# A nanobody against a DUF2716 protein

The target is a DUF2716 domain-containing protein from Streptomycetaceae, and the sequence used may be a single domain of it. The binding site joins a helical surface rich in nonpolar side chains to neighbouring strands and loops that offer aromatic rings and hydrogen-bonding groups.

Target sequence: MGEPRRPEESPLFAPFAELVRVAHAEPLLRQLYPWTGMWELHFSRCTEIRHTWDIPYIGTLGDGRYCVEGPCRTSPRIAETDNAQAAVTIVIDHLPPHCGPAFIGNAEELAAYERAQDSR

Starting nanobody: EVQLVESGGGLVQPGGSLRLSCAASGFTISGYDMSWVRQAPGKGLEWIGRILILGFPFYNPSLKSLVTISRDNSKNTLYLQMNSLRAEDTATYYCARSYFGTMGEPDIWGQGTTVTVSS

Here is the predicted structure of the unmutated complex.
Amino acid sequence: MGEPRRPEESPLFAPFAELVRVAHAEPLLRQLYPWTGMWELHFSRCTEIRHTWDIPYIGTLGDGRYCVEGPCRTSPRIAETDNAQAAVTIVIDHLPPHCGPAFIGNAEELAAYERAQDSR
Amino acid sequence: EVQLVESGGGLVQPGGSLRLSCAASGFTISGYDMSWVRQAPGKGLEWIGRILILGFPFYNPSLKSLVTISRDNSKNTLYLQMNSLRAEDTATYYCARSYFGTMGEPDIWGQGTTVTVSS
């Protein structure tokens, strides 16, 4: 069984680290639940499984550029850029309305909470 | 083998501070999303925060002023500093790793360390 490869050896590590640094500087994103995988940066509006999939995510391309995808995996790509800040700005501009601090719970519980708020 | 071991729990008085440690073996923590999660007696799991690569922490908004997540890559160890502890902070505290292919779901959990805040 192979061990996970050391991340610093990937050519994607430096561009991805820069992306995370830039995203972390944004207060609107710091209040959300972040997760990463496959050199992608994702944000969830809730903290437990299942997570939400209503915020675009940012992937790193093999040439050191970024792509903004989503919010669903089947959605058309939103943008490509060589600038981490530009990619993060696009995510912020696509946050759901009234996106607040991460909800403690899963996506189904959040949806129920939001329905209760809307029916008032 | 891949393993997480928490330590540093115990009895502490209200208003006190405590630092928990999570020693990792079998992998390098700097390459993974690492989390702290707690479970109070009779309650569900509550997310405390995650630390992403290069040490960028994101917190449960209701706890962010009370906790600090950090790591020491030379010791392959994750830390949770807790301040101004209250009775409601009594819980078992877990660290967890999210593996690259799990889409943010933790795949390795520690056994937990128990913190009791009591006079």

Every structure and binding outcome here is predicted, and none is measured. Residues are numbered sequentially along each chain, without an antibody numbering scheme.

Of the binder's three recognition loops, CDR2 supplies most of the starting interface. Its Ile53, Leu54, Phe56 and Phe58 lie against the target's helices, while its Arg50 reaches a strand. CDR1, CDR3 and the framework add contacts around them. Each step makes two mutations in the working design, the best so far, so the outcome belongs to the pair.

## CDR2 and its neighbouring loops

Step 1 changes the binder's tyrosine 32 to phenylalanine and isoleucine 53 to leucine. One would expect this variant to bind about as tightly as the starting design. Binder positions 32 and 99 both lose touch with target Pro4, while Leu53 keeps target Phe13 and Phe16 but gives up Ala17. The lost contacts appear to matter little, and the starting sequence remains the working design.

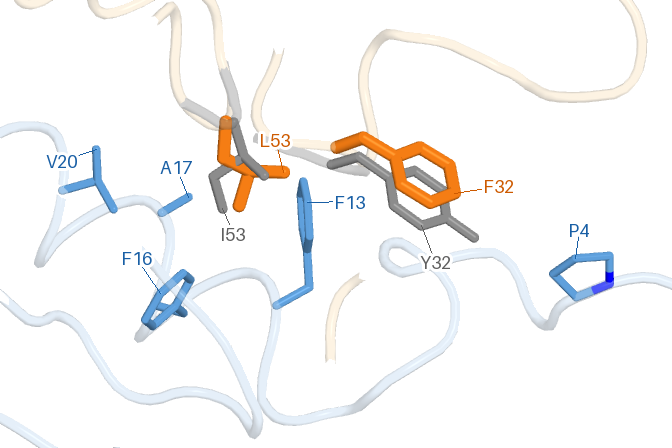
Tyrosine 32 to phenylalanine and isoleucine 53 to leucine, with old side chains gray, new ones orange, and target residues including Pro4, Phe13 and Phe16 blue. Throughout, dashed lines are the polar contacts of just the one model drawn; the text counts only contacts that most of the models share.

Step 2 takes leucine 54 to valine and phenylalanine 58 to glutamine. The predicted verdict is much weaker binding. Before the change, Leu54 touches target Phe13 and Ala17, and Phe58 sits among target His24, Leu29, Arg30, Pro34 and Phe43. The variant cannot be placed reliably on the target. A flexible, polar amide is plausibly a poor substitute for a ring in that pocket, although the valine's share is unknown.

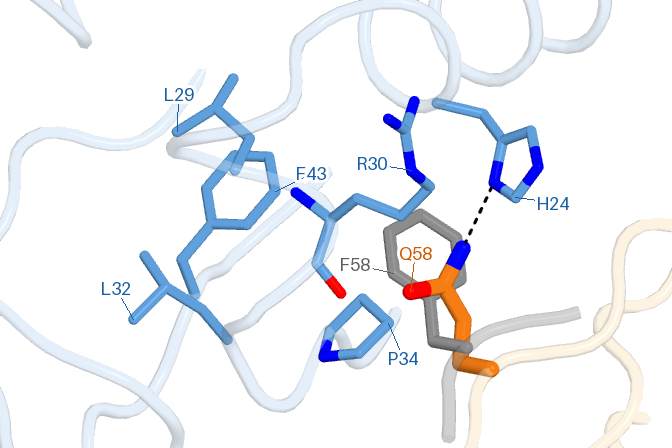
Phenylalanine 58 to glutamine, with target His24, Leu29, Arg30, Pro34 and Phe43.

Step 3 changes arginine 50 to tyrosine and tyrosine 59 to arginine. In sum, the prediction is a large setback. Binder Arg50 lies against target Tyr33 and Pro34, hydrogen-bonding to the former and to the backbone of the latter, whereas Tyr59 only grazes target Arg30. No dependable complex emerges for the variant. Losing the arginine's hydrogen bonds is a reasonable explanation, since tyrosine cannot reproduce its array of donors.

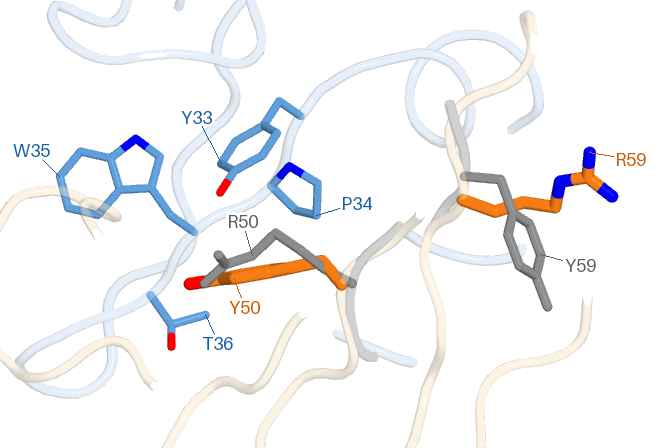
Arginine 50 to tyrosine and tyrosine 59 to arginine, with target Tyr33 through Thr36.

Step 4 combines proline 57 to alanine in CDR2 with phenylalanine 100 to tyrosine in CDR3. Versus the working design, this variant is predicted to be the stronger binder. Ala57 keeps the backbone hydrogen bond to target His24 but loses the proline's packing against it. Tyr100 stays on target Gly37 and trades Trp39 for Met38. Elsewhere, the backbone of binder Gly104 gains a hydrogen bond to target Tyr33, and Ile53 leaves target Phe13. The loops may simply settle more favourably, and both mutations are carried forward.

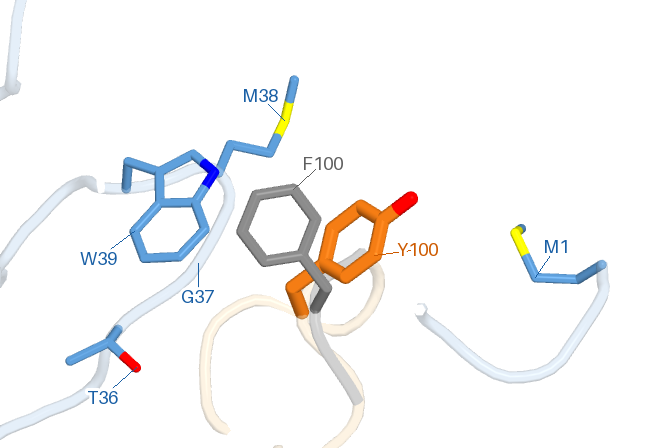
Phenylalanine 100 to tyrosine, with target Gly37, Met38 and Trp39.

## The helical face

Step 5 changes tyrosine 32 to aspartate and phenylalanine 58 to glutamate. Next to the working design, the variant is predicted to bind far worse. It removes the rings that meet target Pro4 and the pocket lined by target Leu29, Pro34 and Phe43, and its position on the target becomes uncertain. Burying a carboxylate is costly, so glutamate probably suits this pocket poorly, much as glutamine seems to.

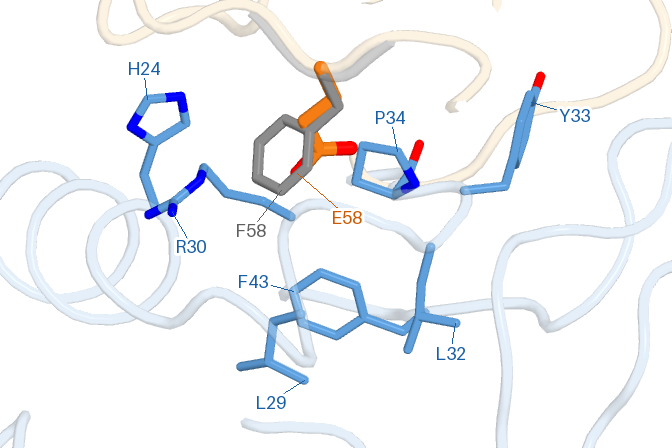
Phenylalanine 58 to glutamate, laid onto the earlier design's pose, with target His24, Leu29, Pro34 and Phe43.

Step 6 takes phenylalanine 56 to tyrosine and tyrosine 59 to aspartate. With these mutations, the binder is expected to bind much less tightly. Yet Tyr56 still rests on target Val20, Arg21 and His24, and position 59 still brushes target Arg30. Framework Trp47 shifts from target Pro34 to Ala102. These contacts do not explain so large a loss, though stripping water from the new hydroxyl or carboxylate could contribute.

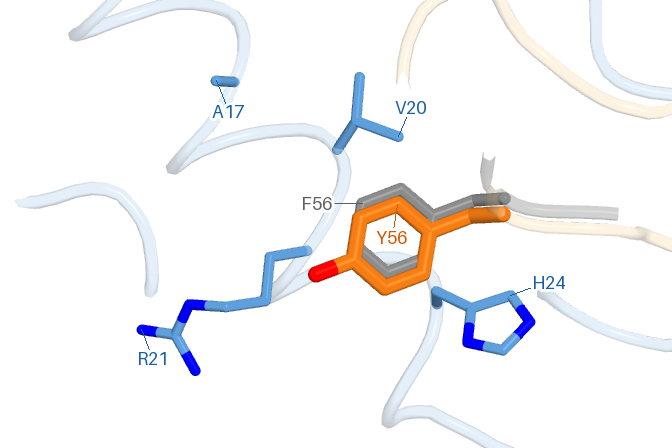
Phenylalanine 56 to tyrosine, with target Ala17, Val20, Arg21 and His24.

## CDR3 and the region around target Trp35

Step 7 pairs isoleucine 53 to leucine with glycine 104 to asparagine. One would expect this variant to bind more weakly than the working design. Leu53 reaches target Phe13 as well as Phe16. Asn104 replaces the glycine's backbone hydrogen bond to target Tyr33 with a bond to target His51 and contact with Trp35. Since Leu53 is part of a neutral pair in step 1, suspicion falls on the loss of glycine, which permits backbone shapes that most residues resist.

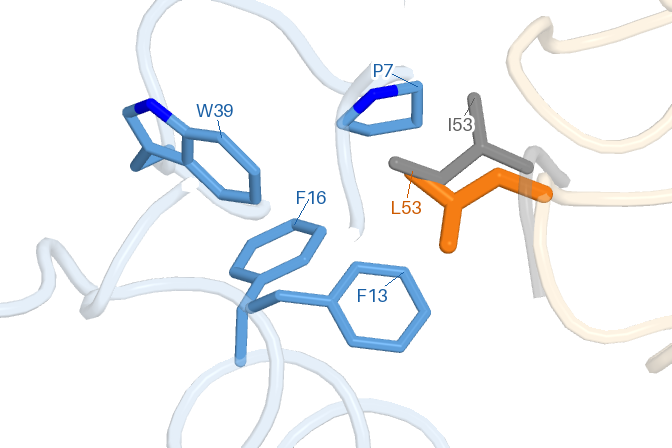
Isoleucine 53 to leucine, with target Pro7, Phe13, Phe16 and Trp39.

Step 8 changes tyrosine 32 to leucine and arginine 97 to proline. The computed verdict is that binding worsens. Leu32 loses target Pro4, and position 97 has no lasting contact before or after. Elsewhere, binder Met103 leaves target Trp35, Gly104 loses its bond to target Tyr33, and Trp47 leaves target Pro34. Proline restricts the backbone and lacks an amide hydrogen, so it may distort CDR3 from the base of the loop.

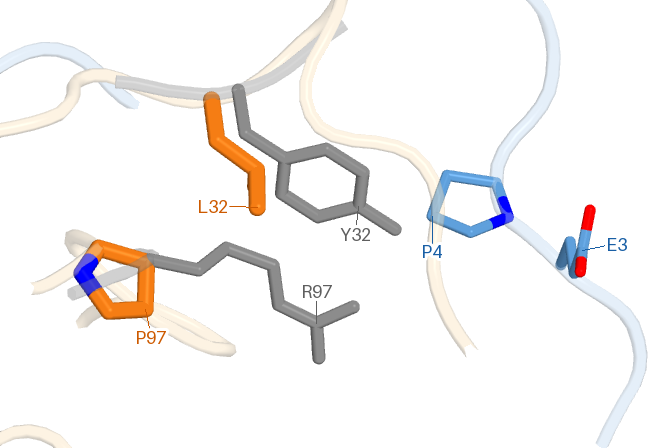
Tyrosine 32 to leucine and arginine 97 to proline, with target Glu3 and Pro4.

Step 9 takes alanine 57 to leucine and methionine 103 to arginine. The pair amounts to a predicted setback. Leu57 simply keeps the backbone bond to target His24. Arg103 retains target Trp35, adds Trp53 and bonds through its backbone to His51, but it brings a positive charge close to target Arg73. Binder Glu46 and Ile53 gain contacts, while Leu52 loses target Thr36 and Phe58 loses target Leu29. Charge repulsion may outweigh the added packing.

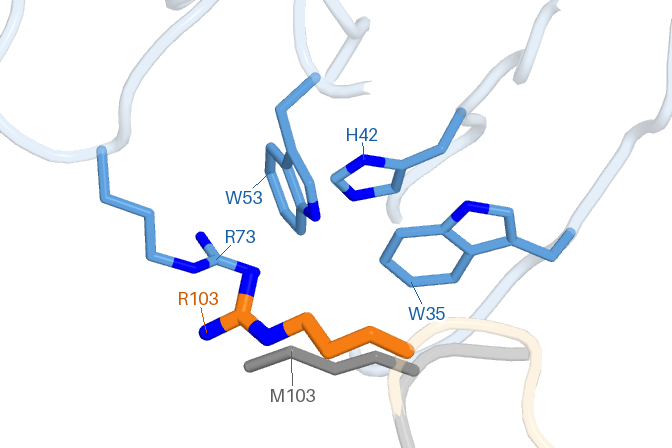
Methionine 103 to arginine, with target Trp35, His42, Trp53 and Arg73.

## The strand and helix beneath CDR2

Step 10 changes arginine 50 to tyrosine and tyrosine 100 to valine. Versus the working design, this is predicted to be a far weaker binder. It lacks both the arginine that bonds to target Tyr33 and Pro34 and the ring that covers target Gly37 and Met38, and no trustworthy binding arrangement is found. The resemblance to step 3 points toward position 50 without isolating it.

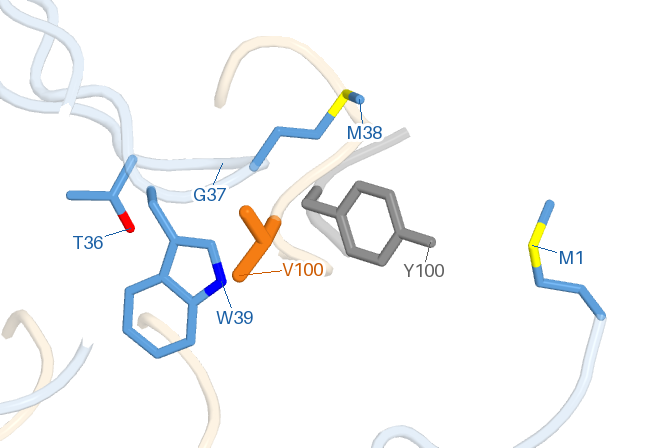
Tyrosine 100 to valine, laid onto the earlier design's pose, with target Gly37, Met38 and Trp39.

Step 11 combines phenylalanine 27 to tyrosine in CDR1 with phenylalanine 56 to aspartate. Next to the working design, the variant's modelled binding is far worse. Phe27 only skims target Glu3, whereas Phe56 covers target Val20, Arg21 and His24. The new complex is too uncertain to read for contacts. A short, charged side chain probably cannot replace that nonpolar cover, even with a target arginine nearby.

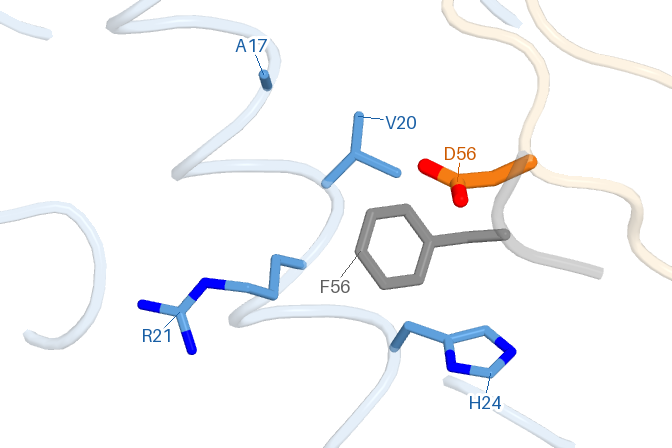
Phenylalanine 56 to aspartate, with target Val20, Arg21 and His24.

Step 12 takes arginine 50 to isoleucine and phenylalanine 56 to glutamine. With this pair, the binder is expected to hold much less tightly. Ile50 touches target Pro34 but forms neither of the arginine's hydrogen bonds. Gln56 keeps target Val20 and His24 while losing Arg21, and Phe58 slips off target Leu29. The likely problem is a double mismatch, with a hydrocarbon facing hydrogen-bond partners and an amide facing a nonpolar patch.

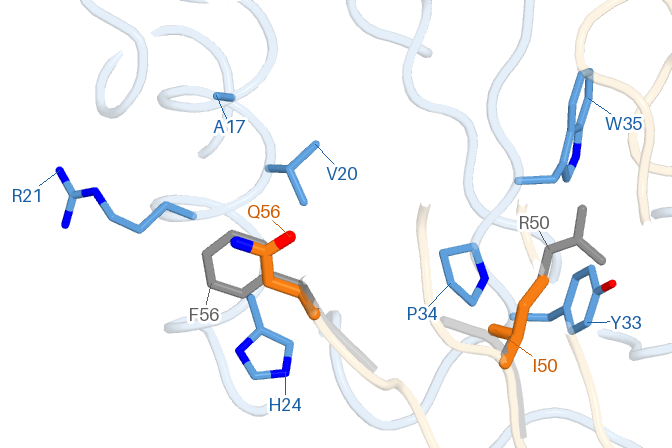
Arginine 50 to isoleucine and phenylalanine 56 to glutamine, with target Val20, His24, Tyr33 and Pro34.

Step 13 changes leucine 54 to isoleucine and phenylalanine 56 to glutamine. One would expect far weaker binding than from the working design. Ile54 preserves the leucine's contacts with target Phe13, Phe16, Ala17 and Val20. Gln56 again loses target Arg21, though it now hydrogen-bonds to His24. Binder Phe58 trades target Leu29 for Val20, and Ile53 gains target Trp39. With position 54 so little altered, glutamine is the likelier cause, its new bond apparently failing to repay the lost hydrophobic surface.

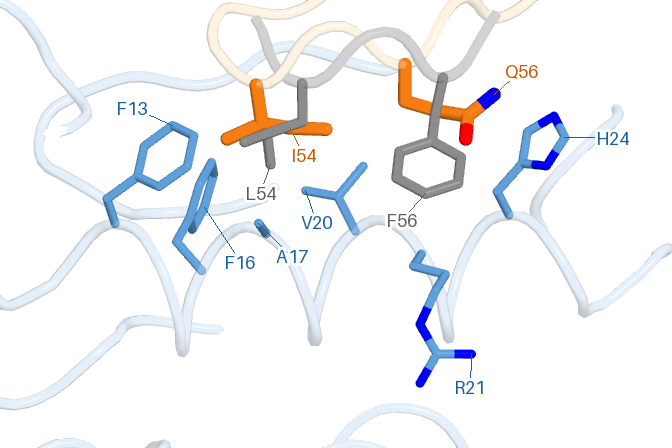
Leucine 54 to isoleucine and phenylalanine 56 to glutamine, with target Phe13, Phe16, Val20, Arg21 and His24.

## The pocket at target Phe43 and its surroundings

Step 14 pairs phenylalanine 58 to tryptophan with threonine 102 to glycine. The predicted verdict is improved binding. Trp58 keeps target His24, Arg30, Pro34 and Phe43, extends to Val20, and replaces packing against Leu29 with a hydrogen bond to its backbone. The indole plausibly suits the pocket because it offers a donor on a broad aromatic surface. Gly102 lightly touches target Trp35, where threonine has no stable contact, and may also contribute. Binder Ile53 regains target Phe13, while Trp47 loses target Pro34 and Gly104 its bond to target Tyr33. Both mutations enter the working design.

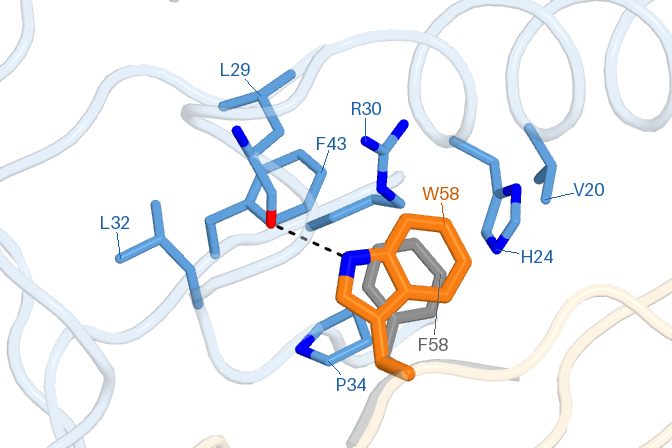
Phenylalanine 58 to tryptophan, with target Val20, His24, Leu29, Pro34 and Phe43.

Step 15 takes arginine 50 to leucine and tyrosine 99 to isoleucine. In sum, the computed result is a setback. Leu50 lies against target Tyr33 and Pro34 without hydrogen-bonding to either, and Ile99 loses the tyrosine's contact with target Met1. As with the other replacements of Arg50, bulk seems no substitute for well-placed donors.

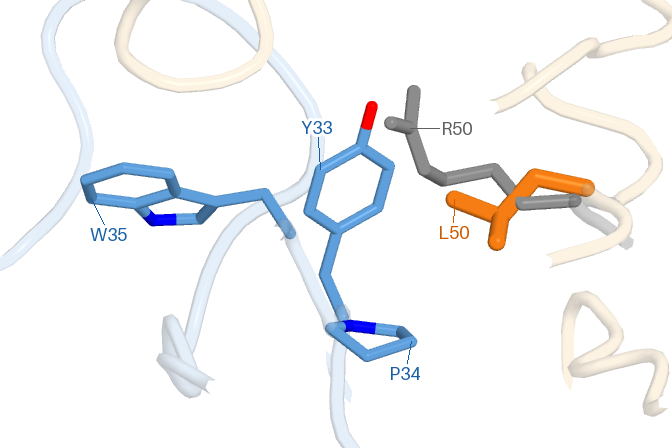
Arginine 50 to leucine, with target Tyr33, Pro34 and Trp35.

Step 16 changes leucine 54 to valine and phenylalanine 56 to leucine. Versus the working design, this variant is expected to be the stronger binder. Leu54 at this stage touches only target Ala17, whereas Val54 also meets Phe13, Phe16 and Val20. Leu56 keeps target Val20, Arg21 and His24, which suggests that this position needs a nonpolar group but not a ring. Binder Trp58 gains target Ala23 and Trp47 regains target Pro34, while Leu52 leaves target Val20 and Ile53 leaves target Phe13. The smaller side chains may let CDR2 seat more snugly, and both are kept. Valine's presence here also makes glutamine 58 the likelier source of the loss in step 2.

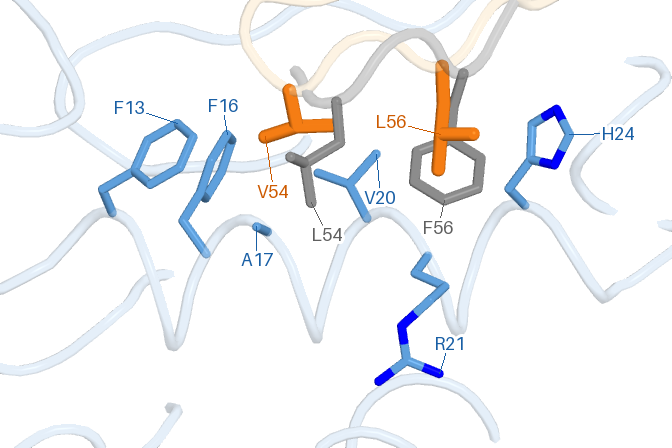
Leucine 54 to valine and phenylalanine 56 to leucine, with target Phe13, Phe16, Ala17, Val20, Arg21 and His24.

## The whole interface

The best design overall carries Val54, Leu56, Ala57, Trp58, Tyr100 and Gly102, from steps 4, 14 and 16. It is predicted to bind far better than the starting nanobody, and its interface is modelled with confidence.

Final sequence: EVQLVESGGGLVQPGGSLRLSCAASGFTISGYDMSWVRQAPGKGLEWIGRILIVGLAWYNPSLKSLVTISRDNSKNTLYLQMNSLRAEDTATYYCARSYYGGMGEPDIWGQGTTVTVSS

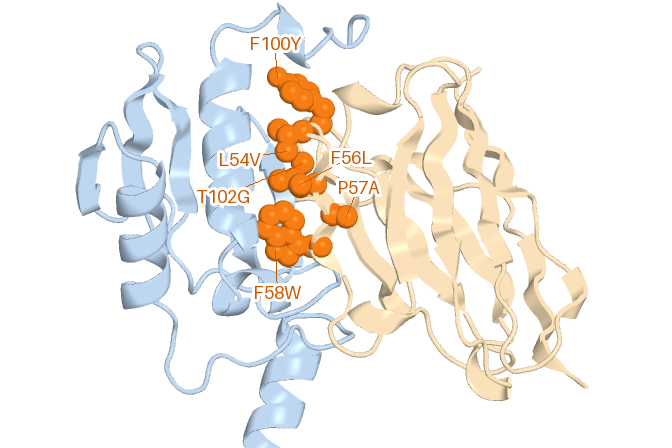
The final complex, with the target pale blue, the binder pale orange and the side chains that differ from the start as orange spheres.

The predictions favour an interface carried by CDR2, although the pairing of mutations makes each positional preference an inference. Against the target's helices they favour aliphatic side chains at binder positions 53, 54 and 56, a backbone hydrogen bond from Ala57 to target His24, and a large aromatic at 58, preferably tryptophan. Against the strand they favour keeping binder Arg50 bonded to target Tyr33 and Pro34, alongside the binder's untested Asp33, Trp47 and Leu52. In CDR3, the favoured arrangement places Tyr100 on target Met38 and uncharged Met103 on target Trp35 and Trp53, flanked by glycines.

The predictions disfavour replacing Arg50, placing polar or acidic side chains at 56, and putting glutamine or glutamate at 58. More tentatively, they count against aspartate at 59, proline at 97 and a positive charge at 103. Extra contacts alone do not ensure better predicted binding, which seems to depend on each side chain matching the chemistry of the surface it meets.